The target is the putative septation protein SpoVG, or possibly one domain of it.

Target sequence: MQITDVRIRKITSEGKMKAIVSVTFDNEFVVHDIKVIEGQNGLFIAMPSRKTPDGEFKDIAHPINTATREKIQSAILAEYEKVKNEEETKTETEE

The site is a surface of strands and loops, with a helix alongside. The starting binder is a helical minibinder of 87 residues.

Starting binder sequence: SSEDEDEAEQISIIAGMLGLSVQDLNKLLRNFENGKPTEEDMEKIAKMFENGEFDVVDKDSPAFRRLRRIYRRYRREFREYYRKYLQ

The two are predicted to dock like this:
């Protein structure tokens, strides 16, 4: 399973949630609404979740092993840093 | 509702912090509540509380209150775990 695109949909400067992200796998499947969170020990991701009819919360989509989680997180955080730097440059040079 | 969306976000943040799905977090919490935590369950909670990374979490949220209740209930076991396995 290959990560074929990472899109930073929104970057926020306030609070601990820093970005909302979409990830495409094998050019065939996309997961939306993955969040980048800033903790004291660095950035991590939170998968999209919802409340089910039984009252329990569940991830809508998630990795099922540590290696896959680390692969997805590393790809997202690399793209987040790249786009964050581009947004800072764009802000400094734009009107 | 917006309250449910806020709680979903808090639970997913806690799960992400622990490197777990929300489903696996729910299982971990149930294991503690049923008196049957695994060694991995103990390690994850011990590390979370040792690292003190609670400023990203609403301490009044139901998920965090549940975690705090579990930590208090098992404080002797966590103290023993820290002595044996963690610094």
């Amino acid at each position: 399973m290959q990560i074929t695109d990472v899109r930073i949909r929104k970057i926020t400067s306030e609070g601990k949630m820093k970005a909302i992200v979409s990830v495409t796998f094998d050019n065939e499947f996309v997961v939306h609404d993955i969040k980048v969170i800033e903790g004291q020990n660095g950035l991590f991701i939170a998968m999209p979740s919802r409340k089910t009819p039984d009252g329990e919360f569940k991830d809508i989509a998630h990795p099922i092993n540590t290696a896959t989680r680390e692969k997805i997180q590393s790809a997202i955080l690399a793209e987040y840093e790249k786009v964050k730097n581009e947004e800072e440059t764009k802000t400094e040079t734009e009107e | 509702s917006s309250e449910d969306e806020d709680e979903a976000e808090q639970i997913s943040i806690i799960a992400g912090m622990l490197g777990l799905s929300v489903q696996d977090l729910n299982k971990l919490l149930r294991n503690f509540e049923n008196g049957k935590p695994t060694e991995e369950d103990m390690e994850k909670i011990a590390k979370m509380f040792e690292n003190g990374e609670f400023d990203v979490v609403d301490k009044d949220s139901p998920a965090f209150r549940r975690l705090r209740r579990i930590y208090r209930r098992y404080r002797r076991e966590f103290r023993e775990y820290y002595r044996k396995y963690l610094q």

The target's strands supply Ile37, Phe44, Ser49, Lys51 and the stretch from Glu56 to Asp59. Its loops supply Lys16, Gln40 and His62, and its helix supplies Arg69. The binder meets these with its first two helices, the loop between them and the loop after its third helix.

All structures and outcomes here are computed predictions, and none has been tested by experiment. Each design makes one or more swaps in the best binder so far and is compared with it.

## Design 1: position 17

Swapping methionine 17 to alanine is flagged as a possible gain in predicted affinity. Both residues, in the binder's first helix, rest against target Phe44, and binder Glu9 now reaches target Lys35. A methyl group appears sufficient here and may let the helix settle more easily than a long, flexible side chain does. Ala17 is carried forward.

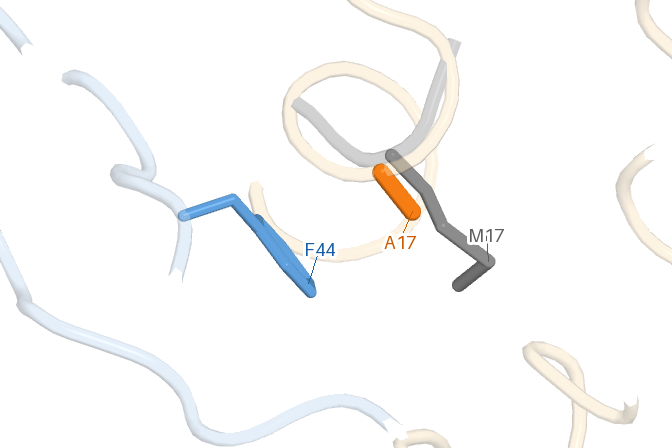
Methionine 17 to alanine beside target Phe44, with the old side chain gray, the new one orange and target residues blue. In every panel, a dashed line is a polar contact in that particular model; the text goes by what most predictions agree on, which may be fewer bonds.

## Design 2: position 4

The model suggests that aspartate 4 to asparagine lowers affinity. Binder Asp4, early in the first helix, forms a salt bridge with target Lys51. Asparagine has nearly the same shape and still hydrogen bonds to the lysine, but it is neutral, so the missing charge is the likely cost. Asp4 stays.

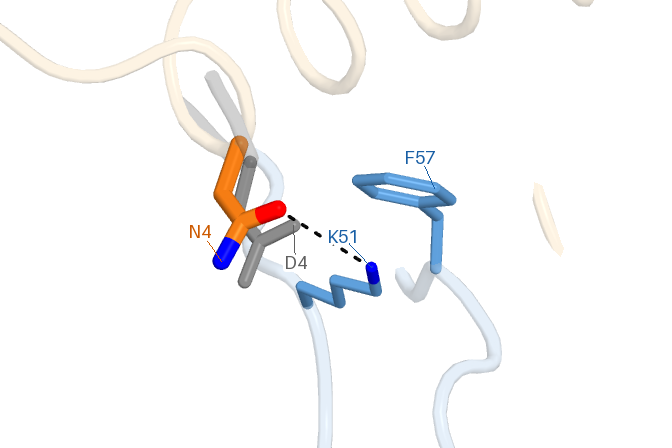
Aspartate 4 to asparagine, with target Lys51 and Phe57.

## Design 3: positions 4, 9, 17 and 21

The variant with aspartate 4 to valine, glutamate 9 to tyrosine, alanine 17 to isoleucine and serine 21 to glutamate is predicted to bind far less tightly than the best design so far. The model cannot place it reliably. The old residues touch target Lys51, Lys35, Phe44 and His62, respectively, so the swaps disturb much of the site at once and none can be singled out. All are dropped.

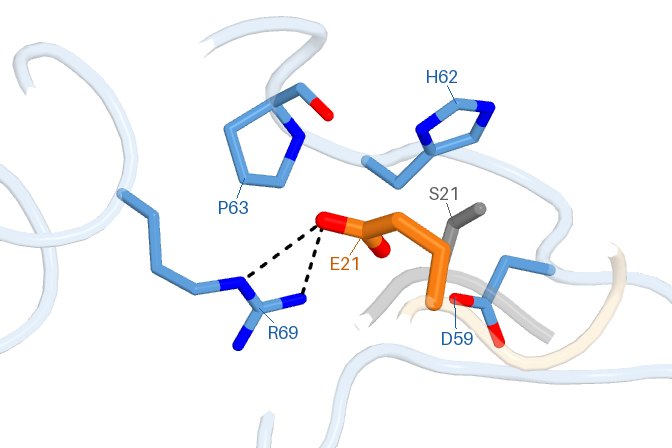
Serine 21 to glutamate, with target Asp59, His62, Pro63 and Arg69.

## Design 4: positions 17, 50, 56 and 77

If alanine 17 to methionine, glutamate 50 to methionine, valine 56 to proline and glutamate 77 to proline are introduced, binding is expected to weaken sharply. Binder Met17 still meets target Phe44 but undoes the earlier gain, and loop residue Pro56 loses the valine's contact with target Ile37. Positions 50 and 77 lie off the interface, though a proline could disrupt the fourth helix. The set is discarded.

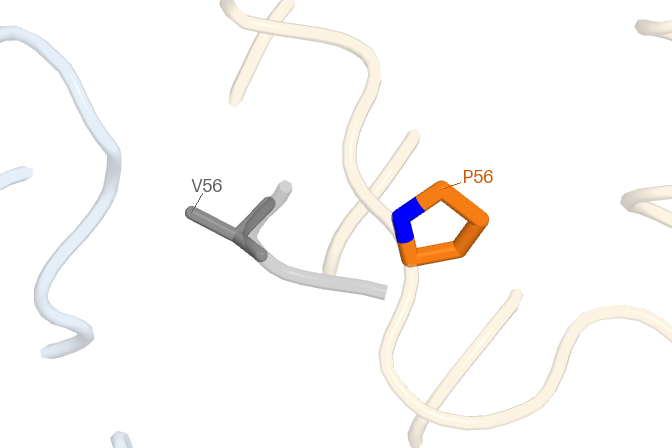
Valine 56 to proline, with the old binder laid onto the new pose and no target residue near enough to draw.

## Design 5: positions 16 and 51

With glycine 16 to aspartate and asparagine 51 to histidine in place, the target is predicted to be engaged about as well as before. The binder shifts, and its Asp16 lies against target Phe44, while His51 makes no lasting contact. Binder Ala8 loses its hydrogen bond to target Ser49, but Glu7 gains a salt bridge to target Lys51. Gains and losses may cancel, and neither swap is kept.

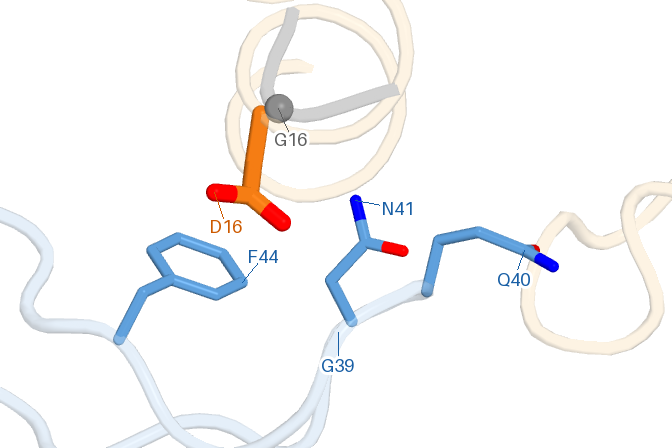
Glycine 16 to aspartate near target Gly39, Gln40, Asn41 and Phe44, with the old binder laid onto the new pose.

## Design 6: positions 8 and 21

Alanine 8 to proline with serine 21 to arginine is flagged as a possible large loss in predicted affinity. Binder Ala8 sits against target Phe57 and hydrogen bonds through its backbone to target Ser49. Pro8 lies by target Met17 and Lys35 instead, and the salt bridge from binder Asp4 disappears. Proline lacks a backbone NH and plausibly distorts the first helix, although Arg21, which adds contact with target Asp59, may also contribute. Both are dropped.

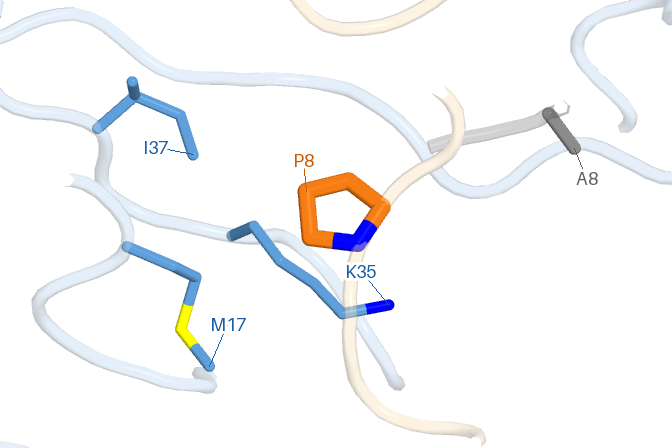
Alanine 8 to proline near target Met17, Lys35 and Ile37, with the old binder laid onto the new pose.

## Design 7: positions 11 and 56

The model suggests that isoleucine 11 to leucine with valine 56 to alanine raises affinity. Binder Leu11 keeps the contact with target Phe57, and leucine generally suits a helix better. In the loop, Ala56 touches target Lys16 where the valine touched Ile37, and binder Asp55 gains a salt bridge to that lysine. Either swap could be responsible, and both are carried forward.

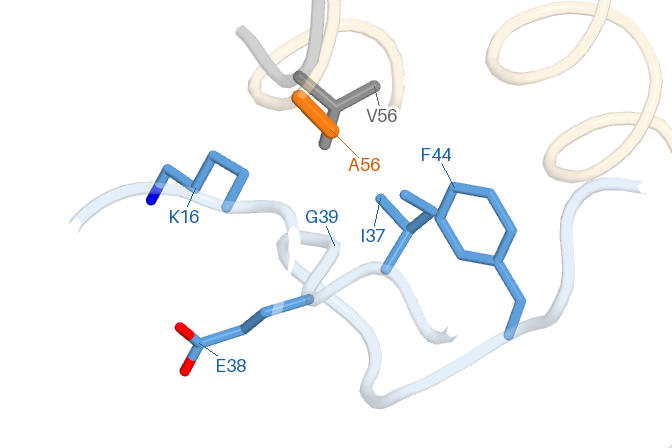
Valine 56 to alanine, with target Lys16, Ile37, Glu38, Gly39 and Phe44.

## Design 8: positions 19 and 24

The variant with glycine 19 to methionine and aspartate 24 to glutamate is predicted to bind about as well as the best design so far. In the binder's first loop, Gly19 hydrogen bonds through its backbone to target Arg69. Methionine trades that bond for packing against target Arg69 and Glu70, perhaps an even exchange. Position 24 stays clear of the target. The pair is not adopted.

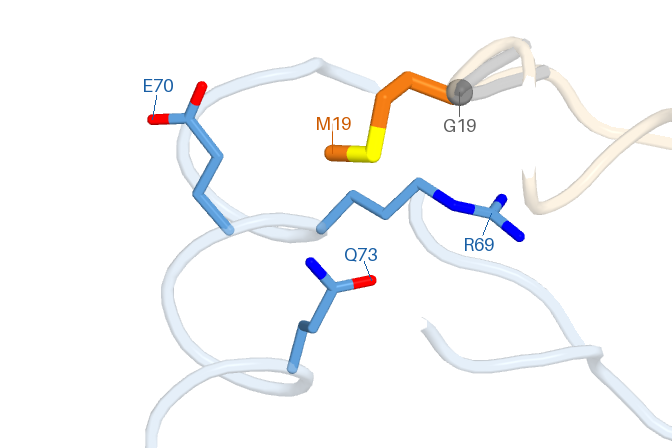
Glycine 19 to methionine, with target Arg69, Glu70 and Gln73.

## Design 9: positions 19, 22, 52 and 53

If glycine 19 to asparagine, valine 22 to leucine, glycine 52 to glutamate and glutamate 53 to valine are introduced, predicted binding weakens greatly. Binder Leu22 keeps the valine's contacts with target Phe57, Lys58 and Asp59, and Glu52 gains a hydrogen bond to target Gln40. However, Asn19 lacks the backbone bond to target Arg69, and the first helix loses contacts with target Ile37, Ser49 and Arg50. Added bulk at 22 might displace that helix, but this is not isolated. None is kept.

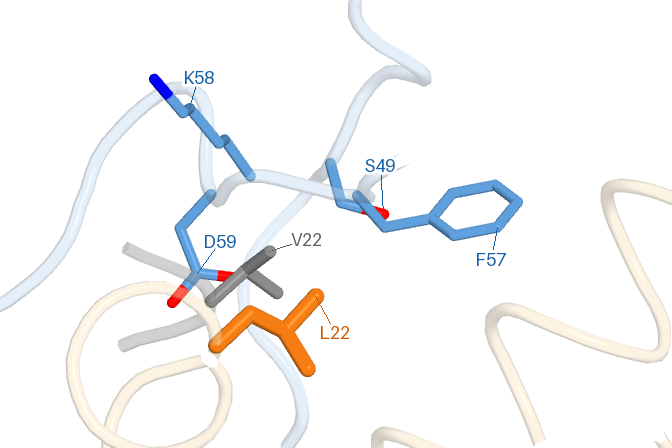
Valine 22 to leucine, with target Ser49, Phe57, Lys58 and Asp59.

## Design 10: positions 19, 29, 78 and 85

With glycine 19 to methionine, leucine 29 to methionine, phenylalanine 78 to isoleucine and tyrosine 85 to asparagine in place, the target is predicted to be engaged better. Binder Met19 again lies along target Arg69 and Glu70, and Ser12 gains a hydrogen bond to the backbone of target Met47. The other swaps, in the second and fourth helices, are off the interface. Since Met19 brought no gain in design 8, they may help through the binder's fold, which the contacts cannot confirm. All four are carried forward.

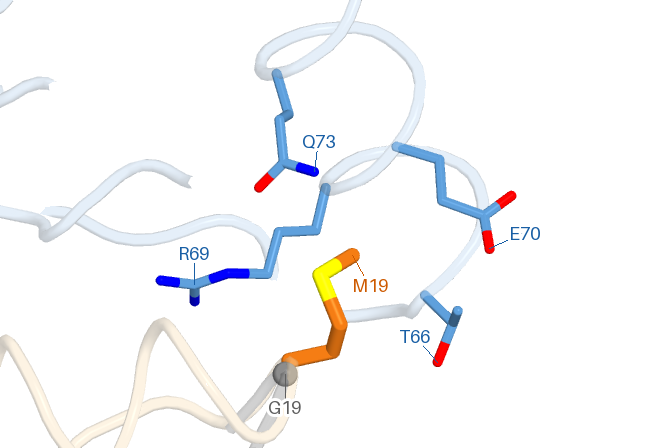
Glycine 19 to methionine, with target Thr66, Arg69, Glu70 and Gln73.

## Design 11: position 30

Arginine 30 to lysine is flagged as probably neutral for predicted affinity. Either residue, in the binder's second helix, forms a salt bridge with target Glu56, so a positive charge seems sufficient. Binder Asn26 loses its hydrogen bond to that glutamate and Asp55 loses some loop contacts, without evident cost. Arg30 stays.

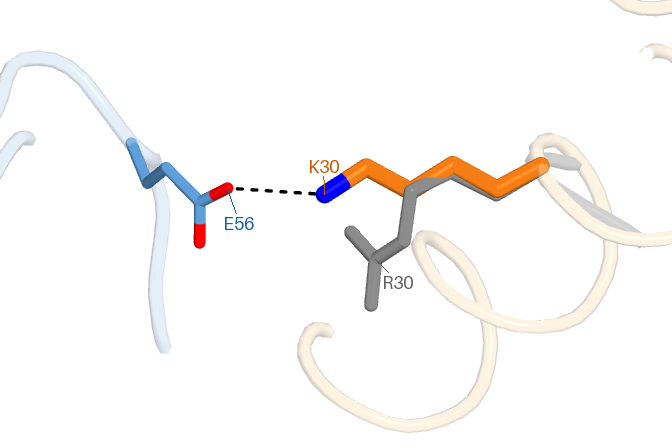
Arginine 30 to lysine, with target Glu56.

## Design 12: positions 13, 51, 52 and 56

The model suggests that isoleucine 13 to leucine, asparagine 51 to threonine, glycine 52 to asparagine and alanine 56 to glycine together leave affinity much lower. Binder Ile13 spans target Ile37 and Phe44, whereas leucine reaches only Ile37. Gly56 merely grazes target Lys16, and positions 51 and 52 remain marginal. Thinner packing and a floppier loop are plausible causes. The swaps are dropped.

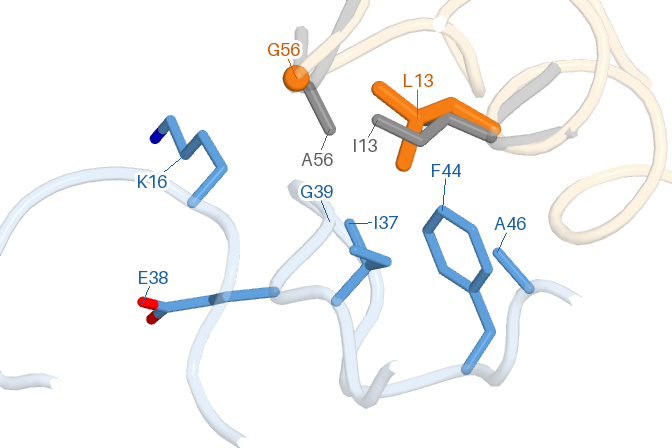
Isoleucine 13 to leucine and alanine 56 to glycine, with target Lys16, Ile37, Phe44 and Ala46.

## Design 13: positions 7 and 20

The variant with glutamate 7 to tyrosine and leucine 20 to isoleucine is predicted to bind less tightly than the best design so far. Binder Tyr7 still lies on target Phe57, and Ile20 retains the backbone bond to target Arg69. Binder Ala56 slips off target Lys16, but the contacts offer no clear explanation. Neither swap is kept.

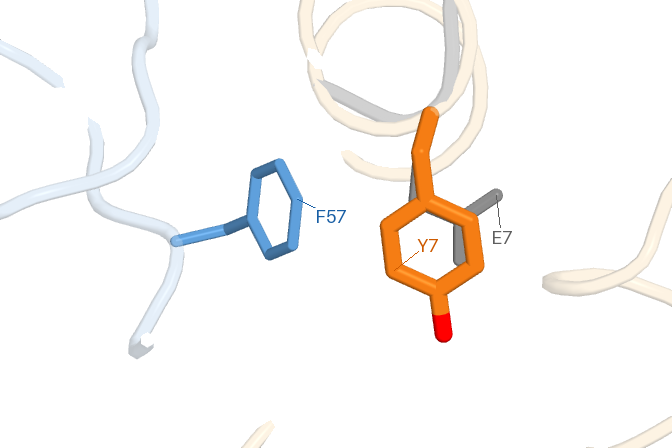
Glutamate 7 to tyrosine, with target Phe57.

## Design 14: position 8

If alanine 8 to glycine is introduced, binding is expected to weaken. Binder Ala8 nestles against target Ser49, Arg50 and Phe57, with a backbone hydrogen bond to Ser49. Glycine loses that bond and most of the packing, and binder Ser12 switches from target Met47 to Ser49. The methyl group probably both fills this spot and steadies the helix. Ala8 stays.

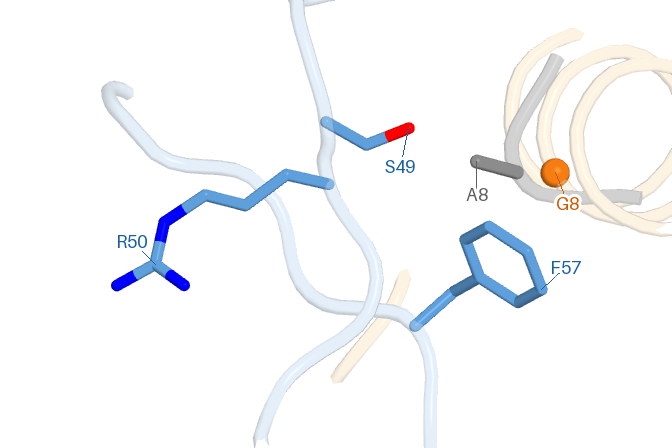
Alanine 8 to glycine, with target Ser49, Arg50 and Phe57.

## Design 15: positions 4, 8, 52 and 55

With aspartate 4 to tyrosine, alanine 8 to valine, glycine 52 to histidine and aspartate 55 to glutamine in place, predicted engagement of the target is far worse. Binder Tyr4 and Gln55 still touch the target but give up the salt bridges to its Lys51 and Lys16. Val8 keeps the packing without the bond to target Ser49, and His52 only brushes target Gln40. The lost charges probably contribute, in line with design 2. The set is discarded.

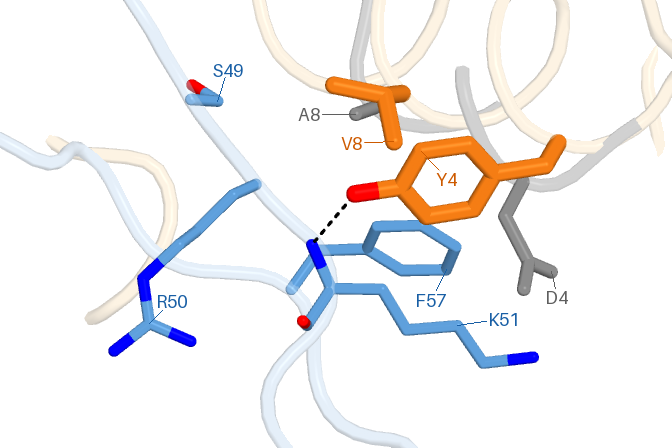
Alanine 8 to valine and aspartate 4 to tyrosine, with target Ser49, Arg50, Lys51 and Phe57.

## Design 16: positions 17 and 22

Alanine 17 to valine with valine 22 to tryptophan is flagged as a possible large loss in predicted affinity. No dependable bound structure emerges. Binder Ala17 rests on target Phe44, and Val22 fits against the strand from target Phe57 to Asp59. Both swaps add bulk, so crowding at either spot is a reasonable guess. Both are dropped.

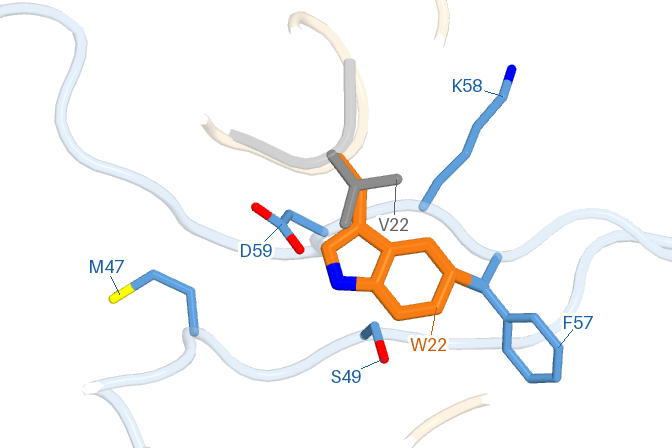
Valine 22 to tryptophan, with target Met47, Ser49, Phe57, Lys58 and Asp59.

## Design 17: positions 23 and 52

The model suggests that glutamine 23 to serine with glycine 52 to serine leaves affinity about where it was. Binder Ser23 gives up glutamine's packing on target Lys58 and Asp59 but still hydrogen bonds to Asp59. Ser52 adds a backbone bond to target Gln40, while binder Asn26 loses its bond to target Glu56. Small polar residues seem tolerated here, but neither is adopted.

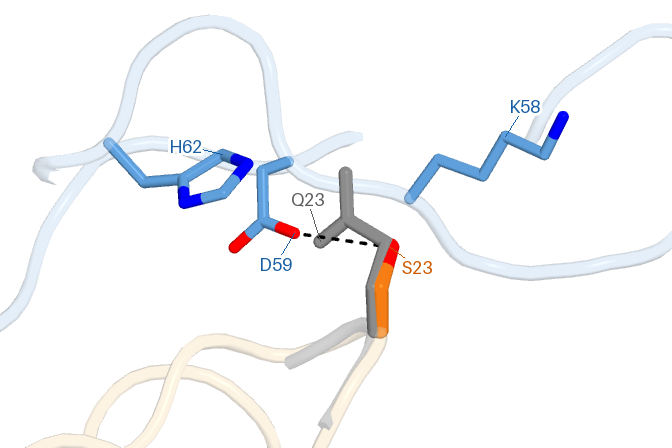
Glutamine 23 to serine, with target Lys58, Asp59 and His62.

## Design 18: positions 7, 8, 19 and 56

The variant with glutamate 7 to valine, alanine 8 to aspartate, methionine 19 to tyrosine and alanine 56 to methionine is predicted to bind far less tightly than the best design so far. Binder Val7 stays on target Phe57, Tyr19 spreads along the target's helix, and Met56 extends to target Ile37, Gly39 and Phe44. Broader contact does not ensure a better prediction. Asp8 hydrogen bonds to target Ser49 but puts a charge in a snug spot, one possible cause. None is kept.

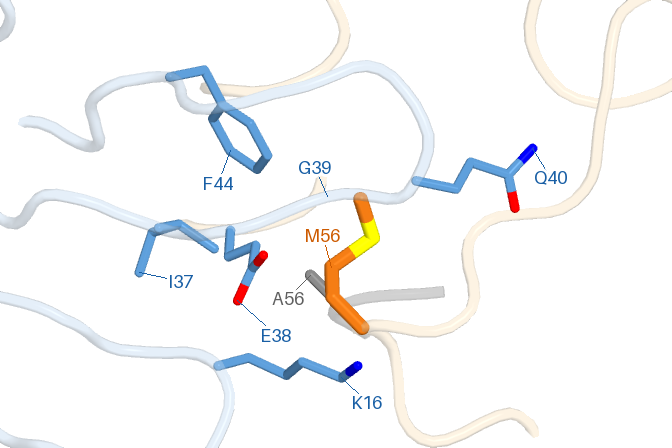
Alanine 56 to methionine, with target Lys16, Ile37, Gly39, Gln40 and Phe44.

## Design 19: position 9

If glutamate 9 to glutamine is introduced, binding is expected to stay about the same. Binder Glu9 only skims target Lys35 and Ser49, and glutamine only skims target Met17, so this charge appears dispensable. Binder Ala8 loses its bond to target Ser49 without evident penalty, suggesting that its fit matters more than that bond. Glu9 stays.

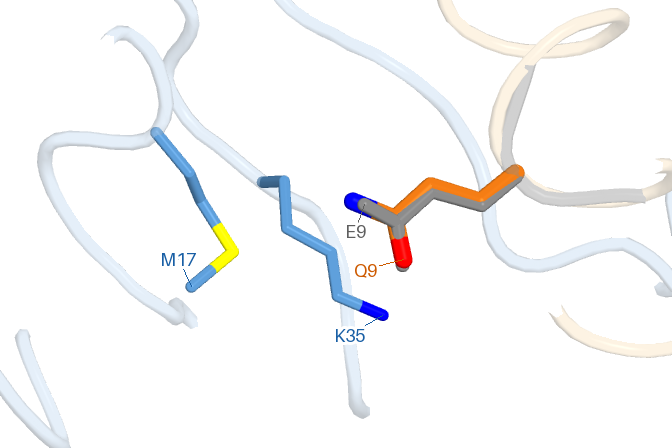
Glutamate 9 to glutamine, with target Met17 and Lys35.

## The resulting binder

The best overall is design 10, which is predicted to bind far better than the start and has a confidently modelled interface. It carries Leu11, Ala17, Met19, Met29, Ala56, Ile78 and Asn85.

Final binder sequence: SSEDEDEAEQLSIIAGALMLSVQDLNKLMRNFENGKPTEEDMEKIAKMFENGEFDAVDKDSPAFRRLRRIYRRYRREIREYYRKNLQ

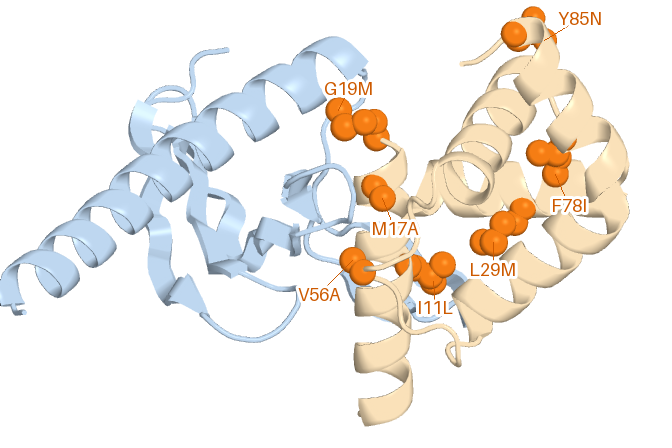
The whole final complex, with the target pale blue, the binder pale orange and side chains that differ from the start as orange spheres.

## What the target wants

The predictions favor compact nonpolar side chains around the target's two phenylalanines. Binder Ala8, Leu11 and Val22, joined by Glu7, surround target Phe57, while binder Ile13 and Ala17 cover target Phe44. Single swaps support alanine over glycine at 8 and over methionine at 17. The other preferences here rest on combined swaps and are less certain.

Around this core, the predictions favor complementary charges: binder Asp4 for target Lys51, Asp55 with a small Ala56 beside it for target Lys16, and arginine or lysine at 30 for target Glu56. Binder Val22, Gln23 and Asn26 hydrogen bond along the target strand from Glu56 to Asp59, and Met19 and Leu20 hold the loop against target Arg69. Binder positions 9 and 23 accept at least modest polar changes.

The predictions argue against neutralizing Asp4 or trimming Ala8 to glycine. Designs with helix prolines, or with larger residues at binder positions 8, 17, 22 or 56, also fare poorly, even when they touch more of the target.